# Nanobody mutations at an interface with 5-hydroxyisourate hydrolase

The target is 5-hydroxyisourate hydrolase from Hymenoptera: MTFLLLHMSTSVIKEKLSITTHVLDTSRGRPADGLFVCLYKFENNKWIFLKESTTDSNGRCQNLLQDIQENPGSGRFKIEFRVNDYFKRIATAFMYPMIDVMFDVQHPNEHYHIPLLLNPFGYTTYRGS

The starting nanobody, numbered sequentially along its chain, is: EVQLVESGGGLVQPGGSLRLSCAASGFLFRKNNMSWVRQAPGKGLEWIGRILVYGVTTYNPSLKSLVTISRDNSKNTLYLQMNSLRAEDTATYYCAKGDPSSRYGYDLSAMDYWGQGTTVTVSS

The two are predicted to dock like this:
Amino acid sequence: MTFLLLHMSTSVIKEKLSITTHVLDTSRGRPADGLFVCLYKFENNKWIFLKESTTDSNGRCQNLLQDIQENPGSGRFKIEFRVNDYFKRIATAFMYPMIDVMFDVQHPNEHYHIPLLLNPFGYTTYRGS
Amino acid sequence: EVQLVESGGGLVQPGGSLRLSCAASGFLFRKNNMSWVRQAPGKGLEWIGRILVYGVTTYNPSLKSLVTISRDNSKNTLYLQMNSLRAEDTATYYCAKGDPSSRYGYDLSAMDYWGQGTTVTVSS
Repeated sequence: MTFLLLHMSTSVIKEKLSITTHVLDTSRGRPADGLFVCLYKFENNKWIFLKESTTDSNGRCQNLLQDIQENPGSGRFKIEFRVNDYFKRIATAFMYPMIDVMFDVQHPNEHYHIPLLLNPFGYTTYRGS
Repeated sequence: EVQLVESGGGLVQPGGSLRLSCAASGFLFRKNNMSWVRQAPGKGLEWIGRILVYGVTTYNPSLKSLVTISRDNSKNTLYLQMNSLRAEDTATYYCAKGDPSSRYGYDLSAMDYWGQGTTVTVSS
């Protein structure tokens, strides 16, 4: 027991911040496939561009920080959902050209899942799992 | 004063490999996106790729399999690794500093400071 615990403690790898999202089109009851998203971090009075991605067929973006080489640390992030291109593609009238969801990361070695429940004239977001 | 100094160019045989360096000074290197651009003799500028503040890379799709961009923030140095070089890769290679808020890496007009370039010649 003791040797196993000591062995495990010496092999601990520092975890990286991960940020994911999932977009559900609530007006259709379907994932929002092919929706363009951008991730930014606020630093030095600027939104620093970190990553662009597109939701998959299940409406998901895998870890937006997957290719990152340096943990960006704690701070203020935003996911920008470019919903206008999505609604234009499905020929649906809509109110929002884009939706910016800002959130604070307090624990930069955790996973942050930020889903978007989306319809043409409203949205809901929360910290998921 | 912002300065970007490329080095590591020279003559290399077809199929060879070369790593270029770009030494940066006069700005917060780790807080800025960095790009590589090349210009073959008699041709226009061709964007190669960029590396973002926290290390995400994006590449010109036509060059993606041939190049790797990296950075060492402790040395304020940008790198370009090139492999399987061919005669058409003969060019002057420039590093450039871009606005960290820009999502468009291929927009050369958004690059505010450029190095003097280093020349790579691929010849038998």

All structures and binding effects here are computed rather than measured, and may be mistaken.

## CDR2 and its neighbours

The first mutant combines R50G, Y54G and S102P. Binder R50 and S102 graze target F49, while binder Y54 hydrogen-bonds to target E43, rests against E43, L50, I68, E70 and P72, and pairs its backbone with Q69 and E70. Together, the mutations make for a worse predicted binder. No reliable pose emerges; losing the tyrosine ring is a plausible cause, though not an isolated one. The starting design remains the current lead.

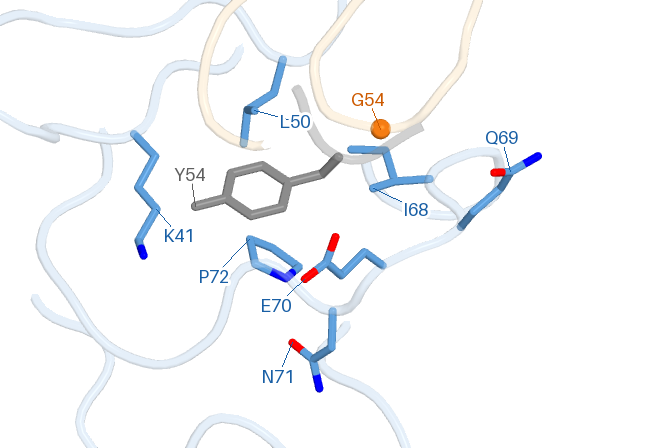
Y54G, with the old side chain in gray, the new residue in orange, and target residues including L50, I68 and P72 in blue. These views use one predicted model apiece and draw its polar contacts as dashes; only those that persist from model to model count as bonds in the text.

V56G removes a CDR2 side chain that lies against target D67 and I68. The modelled complex binds more tightly than the current lead, and the mutation is kept. Glycine only brushes those residues, so the gain may come from relieved crowding or a freer backbone.

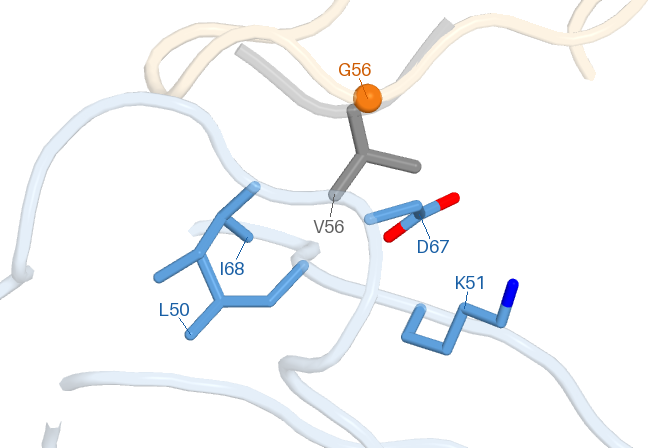
V56G beside target D67 and I68.

G55F adds a ring where the binder lightly touches target D67 and Q69. Binding drops, according to the model. The phenylalanine meets target Q69 and E70, and binder K31 gains a salt bridge to target E43. However, binder R50 loses its packing against target F49, and binder Y54 its backbone bond to target E70, suggesting that bulk displaces the loop.

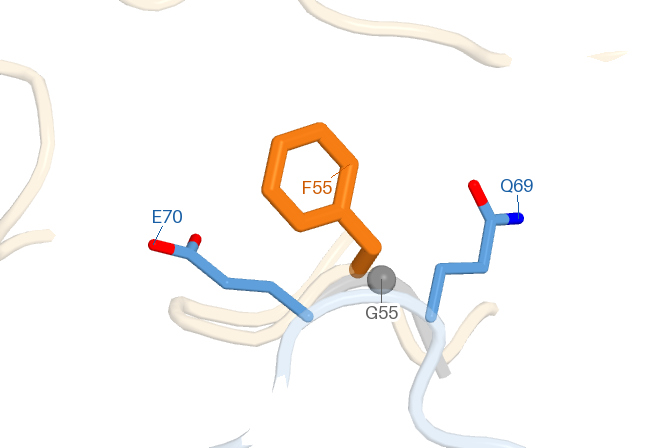
G55F beside target Q69 and E70.

Y54S shrinks the tyrosine that bonds to target E43 and nestles among L50, I68, E70 and P72. Once it is made, the predicted interaction is severely undermined. The binder cannot be placed with confidence; serine keeps a hydroxyl but presumably lacks the ring's reach and surface.

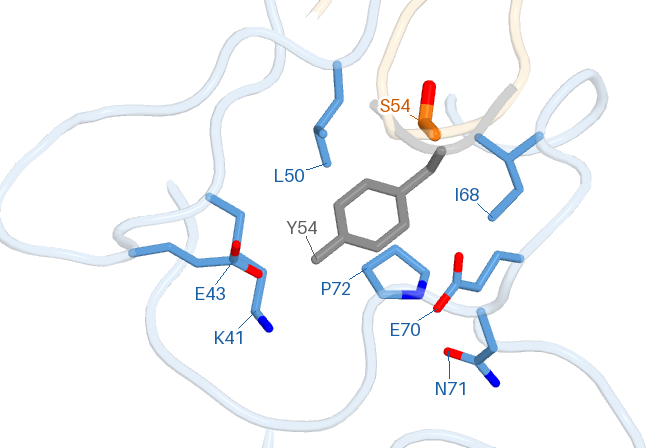
Y54S, laid onto the earlier design's pose, near target E43, L50, I68 and P72.

R30L replaces a CDR1 arginine that forms a salt bridge with target E70. Its expected effect, relative to the current lead, is to reduce binding. Leucine finds no lasting partner, and the loss of positive charge near the glutamate probably matters.

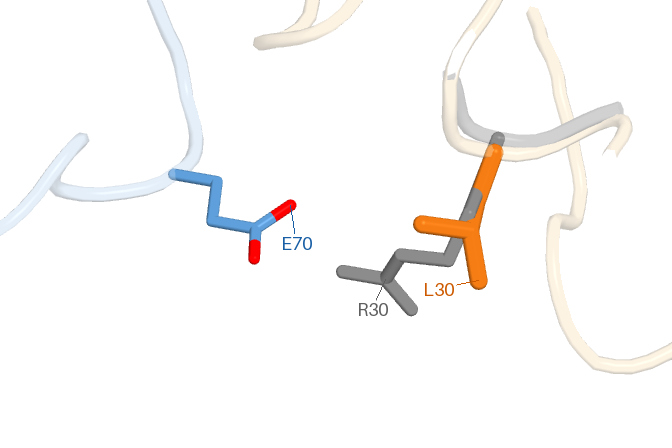
R30L near target E70.

## The target strands and adjoining loop

The next mutant carries G56M, S102W and R103W. Binder G56 skims target D67 and I68, and binder S102 skims target F49. Binder R103, in CDR3, lies against target C38, F49 and the similarly charged R82, and forms a salt bridge with E52. The combination makes for a far worse predicted binder. There is no dependable pose; the large side chains may crowd the interface, but their effects cannot be separated.

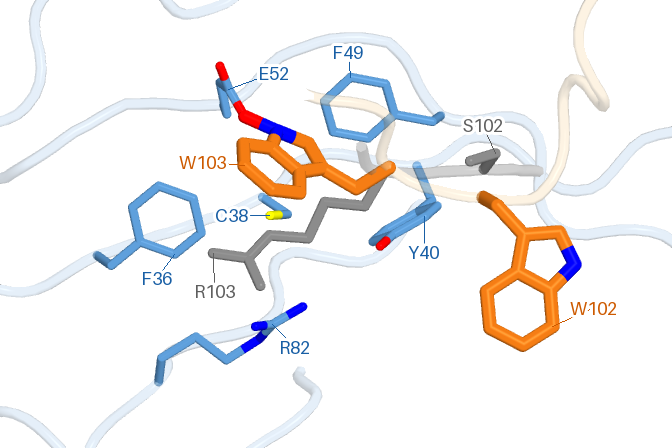
R103W and S102W near target C38, F49, E52 and R82.

R50D reverses the charge of the CDR2 arginine resting on target F49. The complex is predicted to bind less tightly than the current lead. Aspartate makes no persistent contact, and binder R103 stops packing against target R82, although binder K31 pairs with target E43. The short side chain probably cannot reach the aromatic ring.

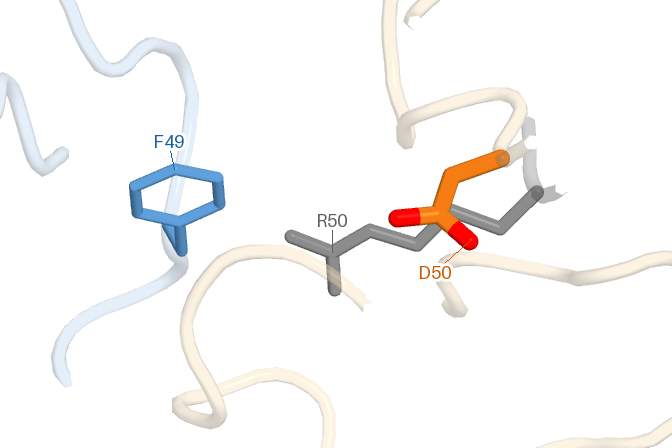
R50D near target F49.

Y54F removes only the hydroxyl that bonds to target E43. Computed binding falls. The ring retains its packing and the backbone its hydrogen bonds, while binder K31 gains a salt bridge to target E43. The hydroxyl therefore seems to contribute something that this bridge does not replace.

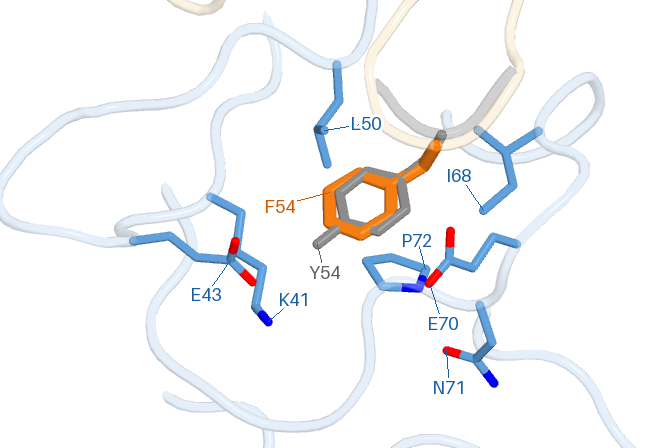
Y54F among target E43, L50, I68, E70 and P72.

S101L enlarges a CDR3 serine in light contact with target Y40, W47, I48 and F49. With this change, the modelled interaction is greatly weakened. No trustworthy pose results, possibly because the serine occupies a space too tight for leucine. Light contact need not mean spare room.

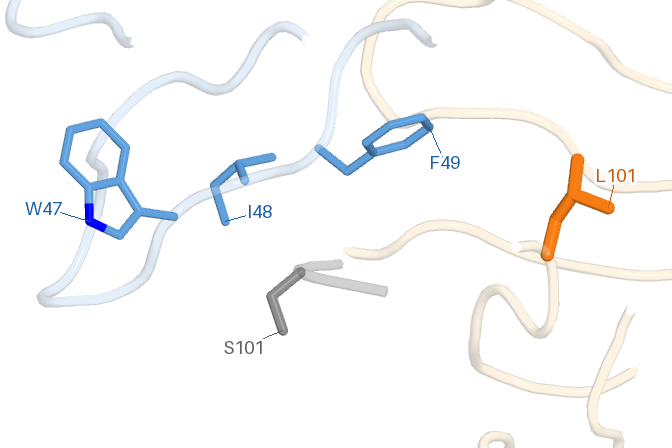
S101L, superimposed on the earlier design's pose, beside target W47, I48 and F49.

R103Y replaces the arginine that pairs with target E52 and leans on C38, F49 and R82. Its predicted effect is to reduce binding sharply. The mutant's placement is uncertain, but a rigid, neutral ring is unlikely to substitute for a flexible chain ending in a positive charge.

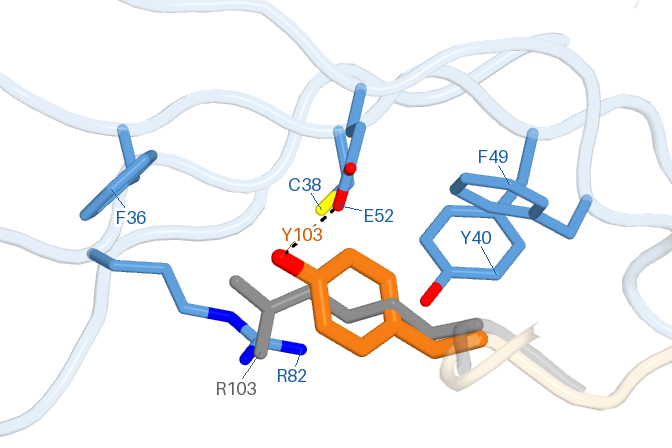
R103Y near target C38, F49, E52 and R82.

## The interface rim and target F49

T58N alters a CDR2 residue with no stable target contact. It makes for a better predicted binder and joins the current lead. Asparagine has no stable contact either, so the contacts do not explain the gain.

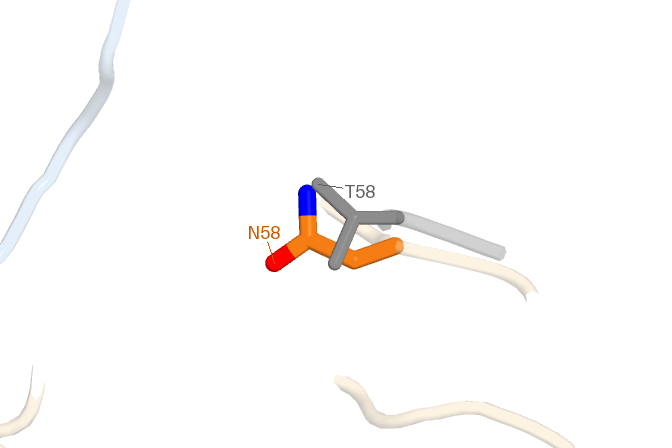
T58N, with no target residue close enough to draw.

R50T puts a short, branched side chain in place of the arginine on target F49. The modelled complex binds far less tightly than the current lead. Threonine loses that contact, again suggesting that reach matters, though this does not explain why the penalty is so large.

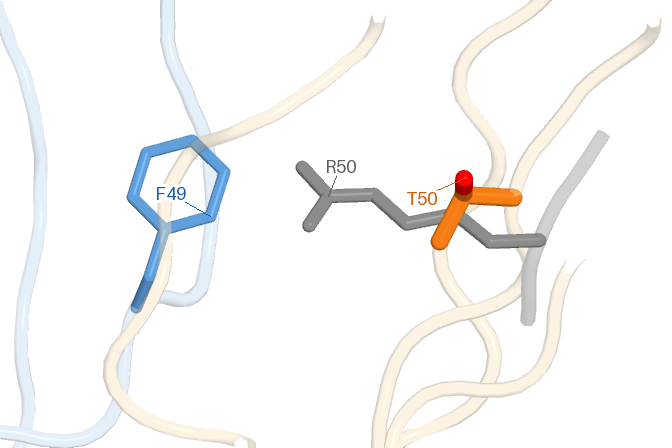
R50T near target F49.

R30K, N33Q and Y104R are tried together. Binder R30 pairs with target E70, whereas binder N33 in CDR1 and Y104 in CDR3 have no consistent partners. Binding rises, according to the model, and all three are carried forward. Binder K30 lacks the salt bridge, R104 remains without a partner, and Q33 just reaches target F49. These contacts offer little explanation, and no single mutation can take the credit.

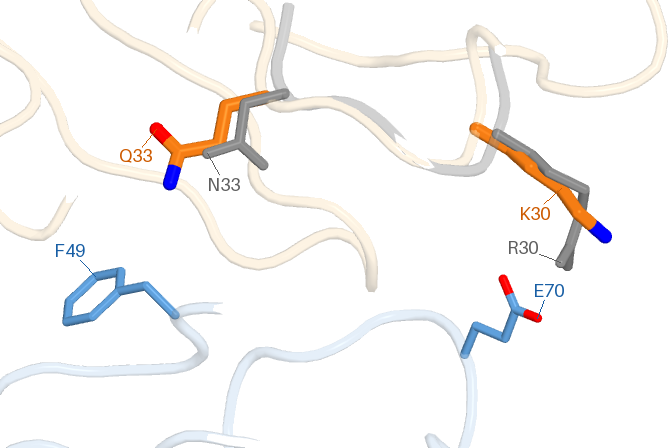
R30K and N33Q with target F49 and E70.

## CDR2 and CDR3 across the binding face

G55E introduces an acid where glycine grazes target D67, I68 and Q69. Once it is made, the predicted interaction is weakened. Glutamate rests against target Q69 but approaches the negative E70. Repulsion or crowding may outweigh the salt bridge gained between binder D99 and target K46.

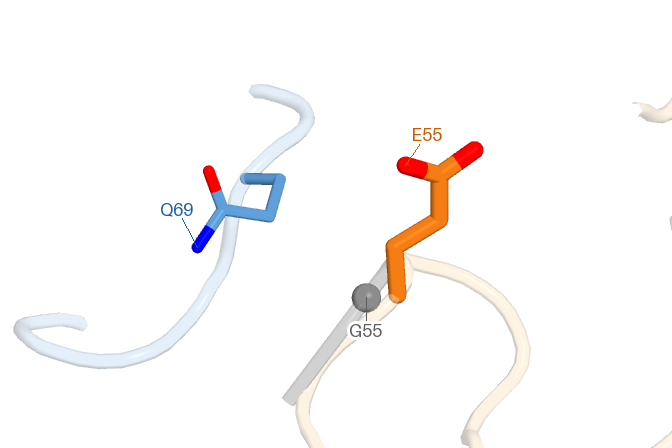
G55E beside target Q69.

R50G, now on its own, removes the side chain lying on target F49. The computed effect is reduced binding. Glycine holds no contact, and binder R103 loses its packing against target C38, so the arginine at binder position 50 may also help seat CDR3.

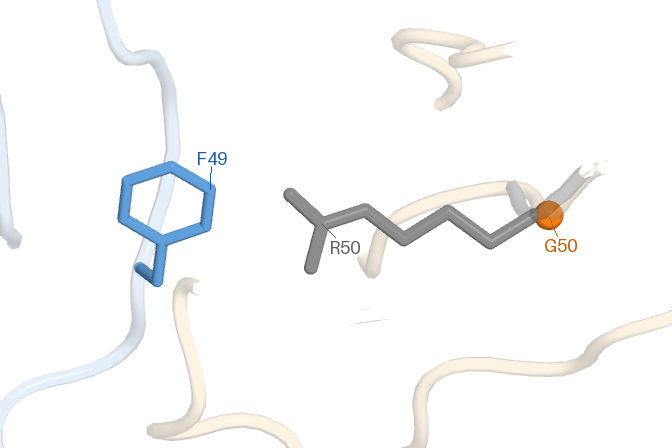
R50G near target F49.

Another mutant combines Q33M, Y54F and D99N. Binder Q33 and D99 lightly touch target F49 and K46, respectively, while binder Y54 bonds to target E43. The result is a far worse predicted binder. Binder M33 and N99 make no sustained contact, and F54 loses target E43 while keeping its other partners. The missing hydroxyl probably contributes, as it does alone, but the other mutations' shares are unknown.

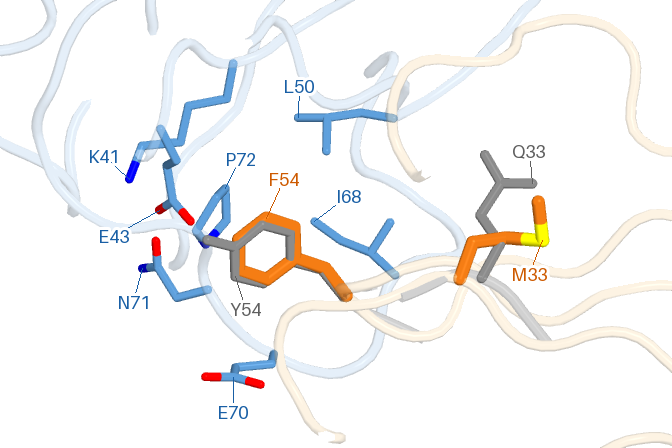
Y54F and Q33M, with target residues including E43, L50 and I68.

G55Y, S101I and S102I enlarge small residues that make only glancing contacts: binder G55 with target D67, I68 and Q69, binder S101 with target Y40 and W47 through F49, and binder S102 with target F49. The complex is expected to bind far less tightly than the current lead. The new tyrosine meets target Q69 and E70, binder I101 meets target K46, and binder I102 still brushes target F49. Binder D99 gains a salt bridge to target K46, but binder Y54 loses its backbone bond to target E70. Crowding would fit the single mutants at positions 55 and 101.

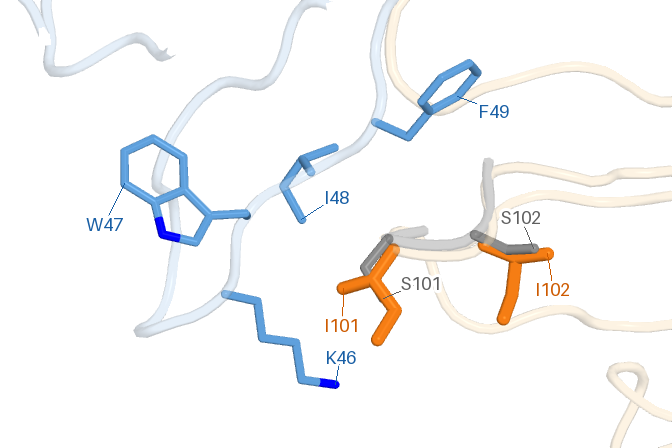
S101I and S102I beside target K46, W47, I48 and F49.

L52V shortens a CDR2 leucine that sits against target F49 and L50. Predicted binding holds about steady, and the current lead keeps leucine. Valine retains only the contact with target F49, which apparently suffices.

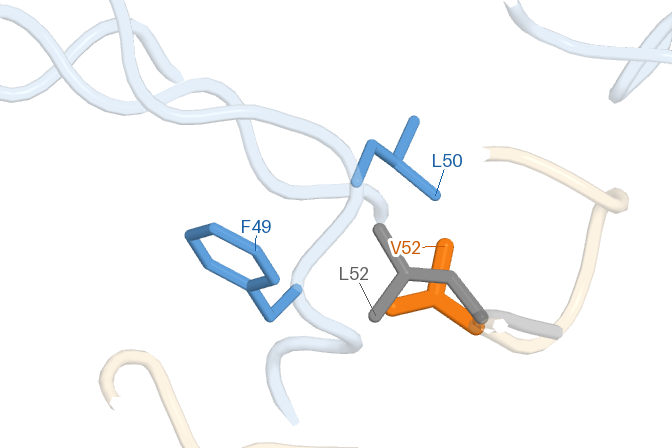
L52V beside target F49 and L50.

## What the target asks of a binder

The best design overall carries R30K, N33Q, V56G, T58N and Y104R. Its interface is modelled with confidence, and it is predicted to bind far better than the start.

Its sequence is: EVQLVESGGGLVQPGGSLRLSCAASGFLFKKNQMSWVRQAPGKGLEWIGRILVYGGTNYNPSLKSLVTISRDNSKNTLYLQMNSLRAEDTATYYCAKGDPSSRRGYDLSAMDYWGQGTTVTVSS

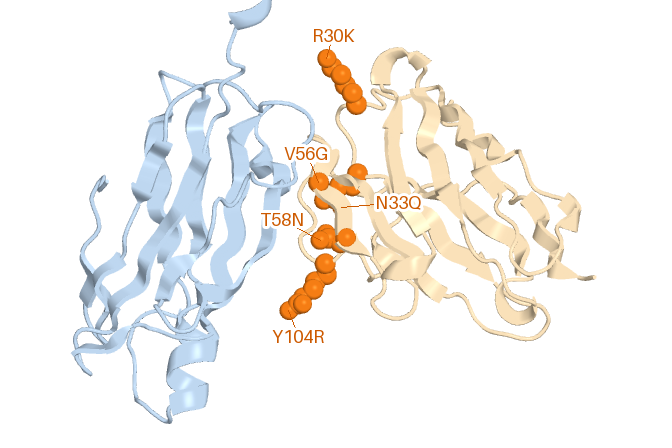
The final complex, with the target pale blue, the binder pale orange, and side chains that differ from the start as orange spheres.

The predictions favor an interface carried by CDR2 and CDR3. Binder position 54 calls for tyrosine, with its ring against target L50, I68, E70 and P72, its hydroxyl bonded to target E43, and its backbone paired with target Q69 and E70. Arginine is preferred at binder positions 50 and 103, both reaching target F49 and the latter also pairing with target E52. Hydrophobic binder residues L52, V53 and P100 cover target I48 through L50; valine serves about equally at 52, while the other two positions are untested.

Around these contacts, the predictions favor small binder residues: glycine at 55 and 56, and serine at 101. They also favor asparagine at 58 and, as a group, K30, Q33 and R104. They argue against adding bulk at 55 or 101, placing an acid at 55 or leucine at 30, shortening R50, making 103 aromatic, or removing either the ring or the hydroxyl of Y54.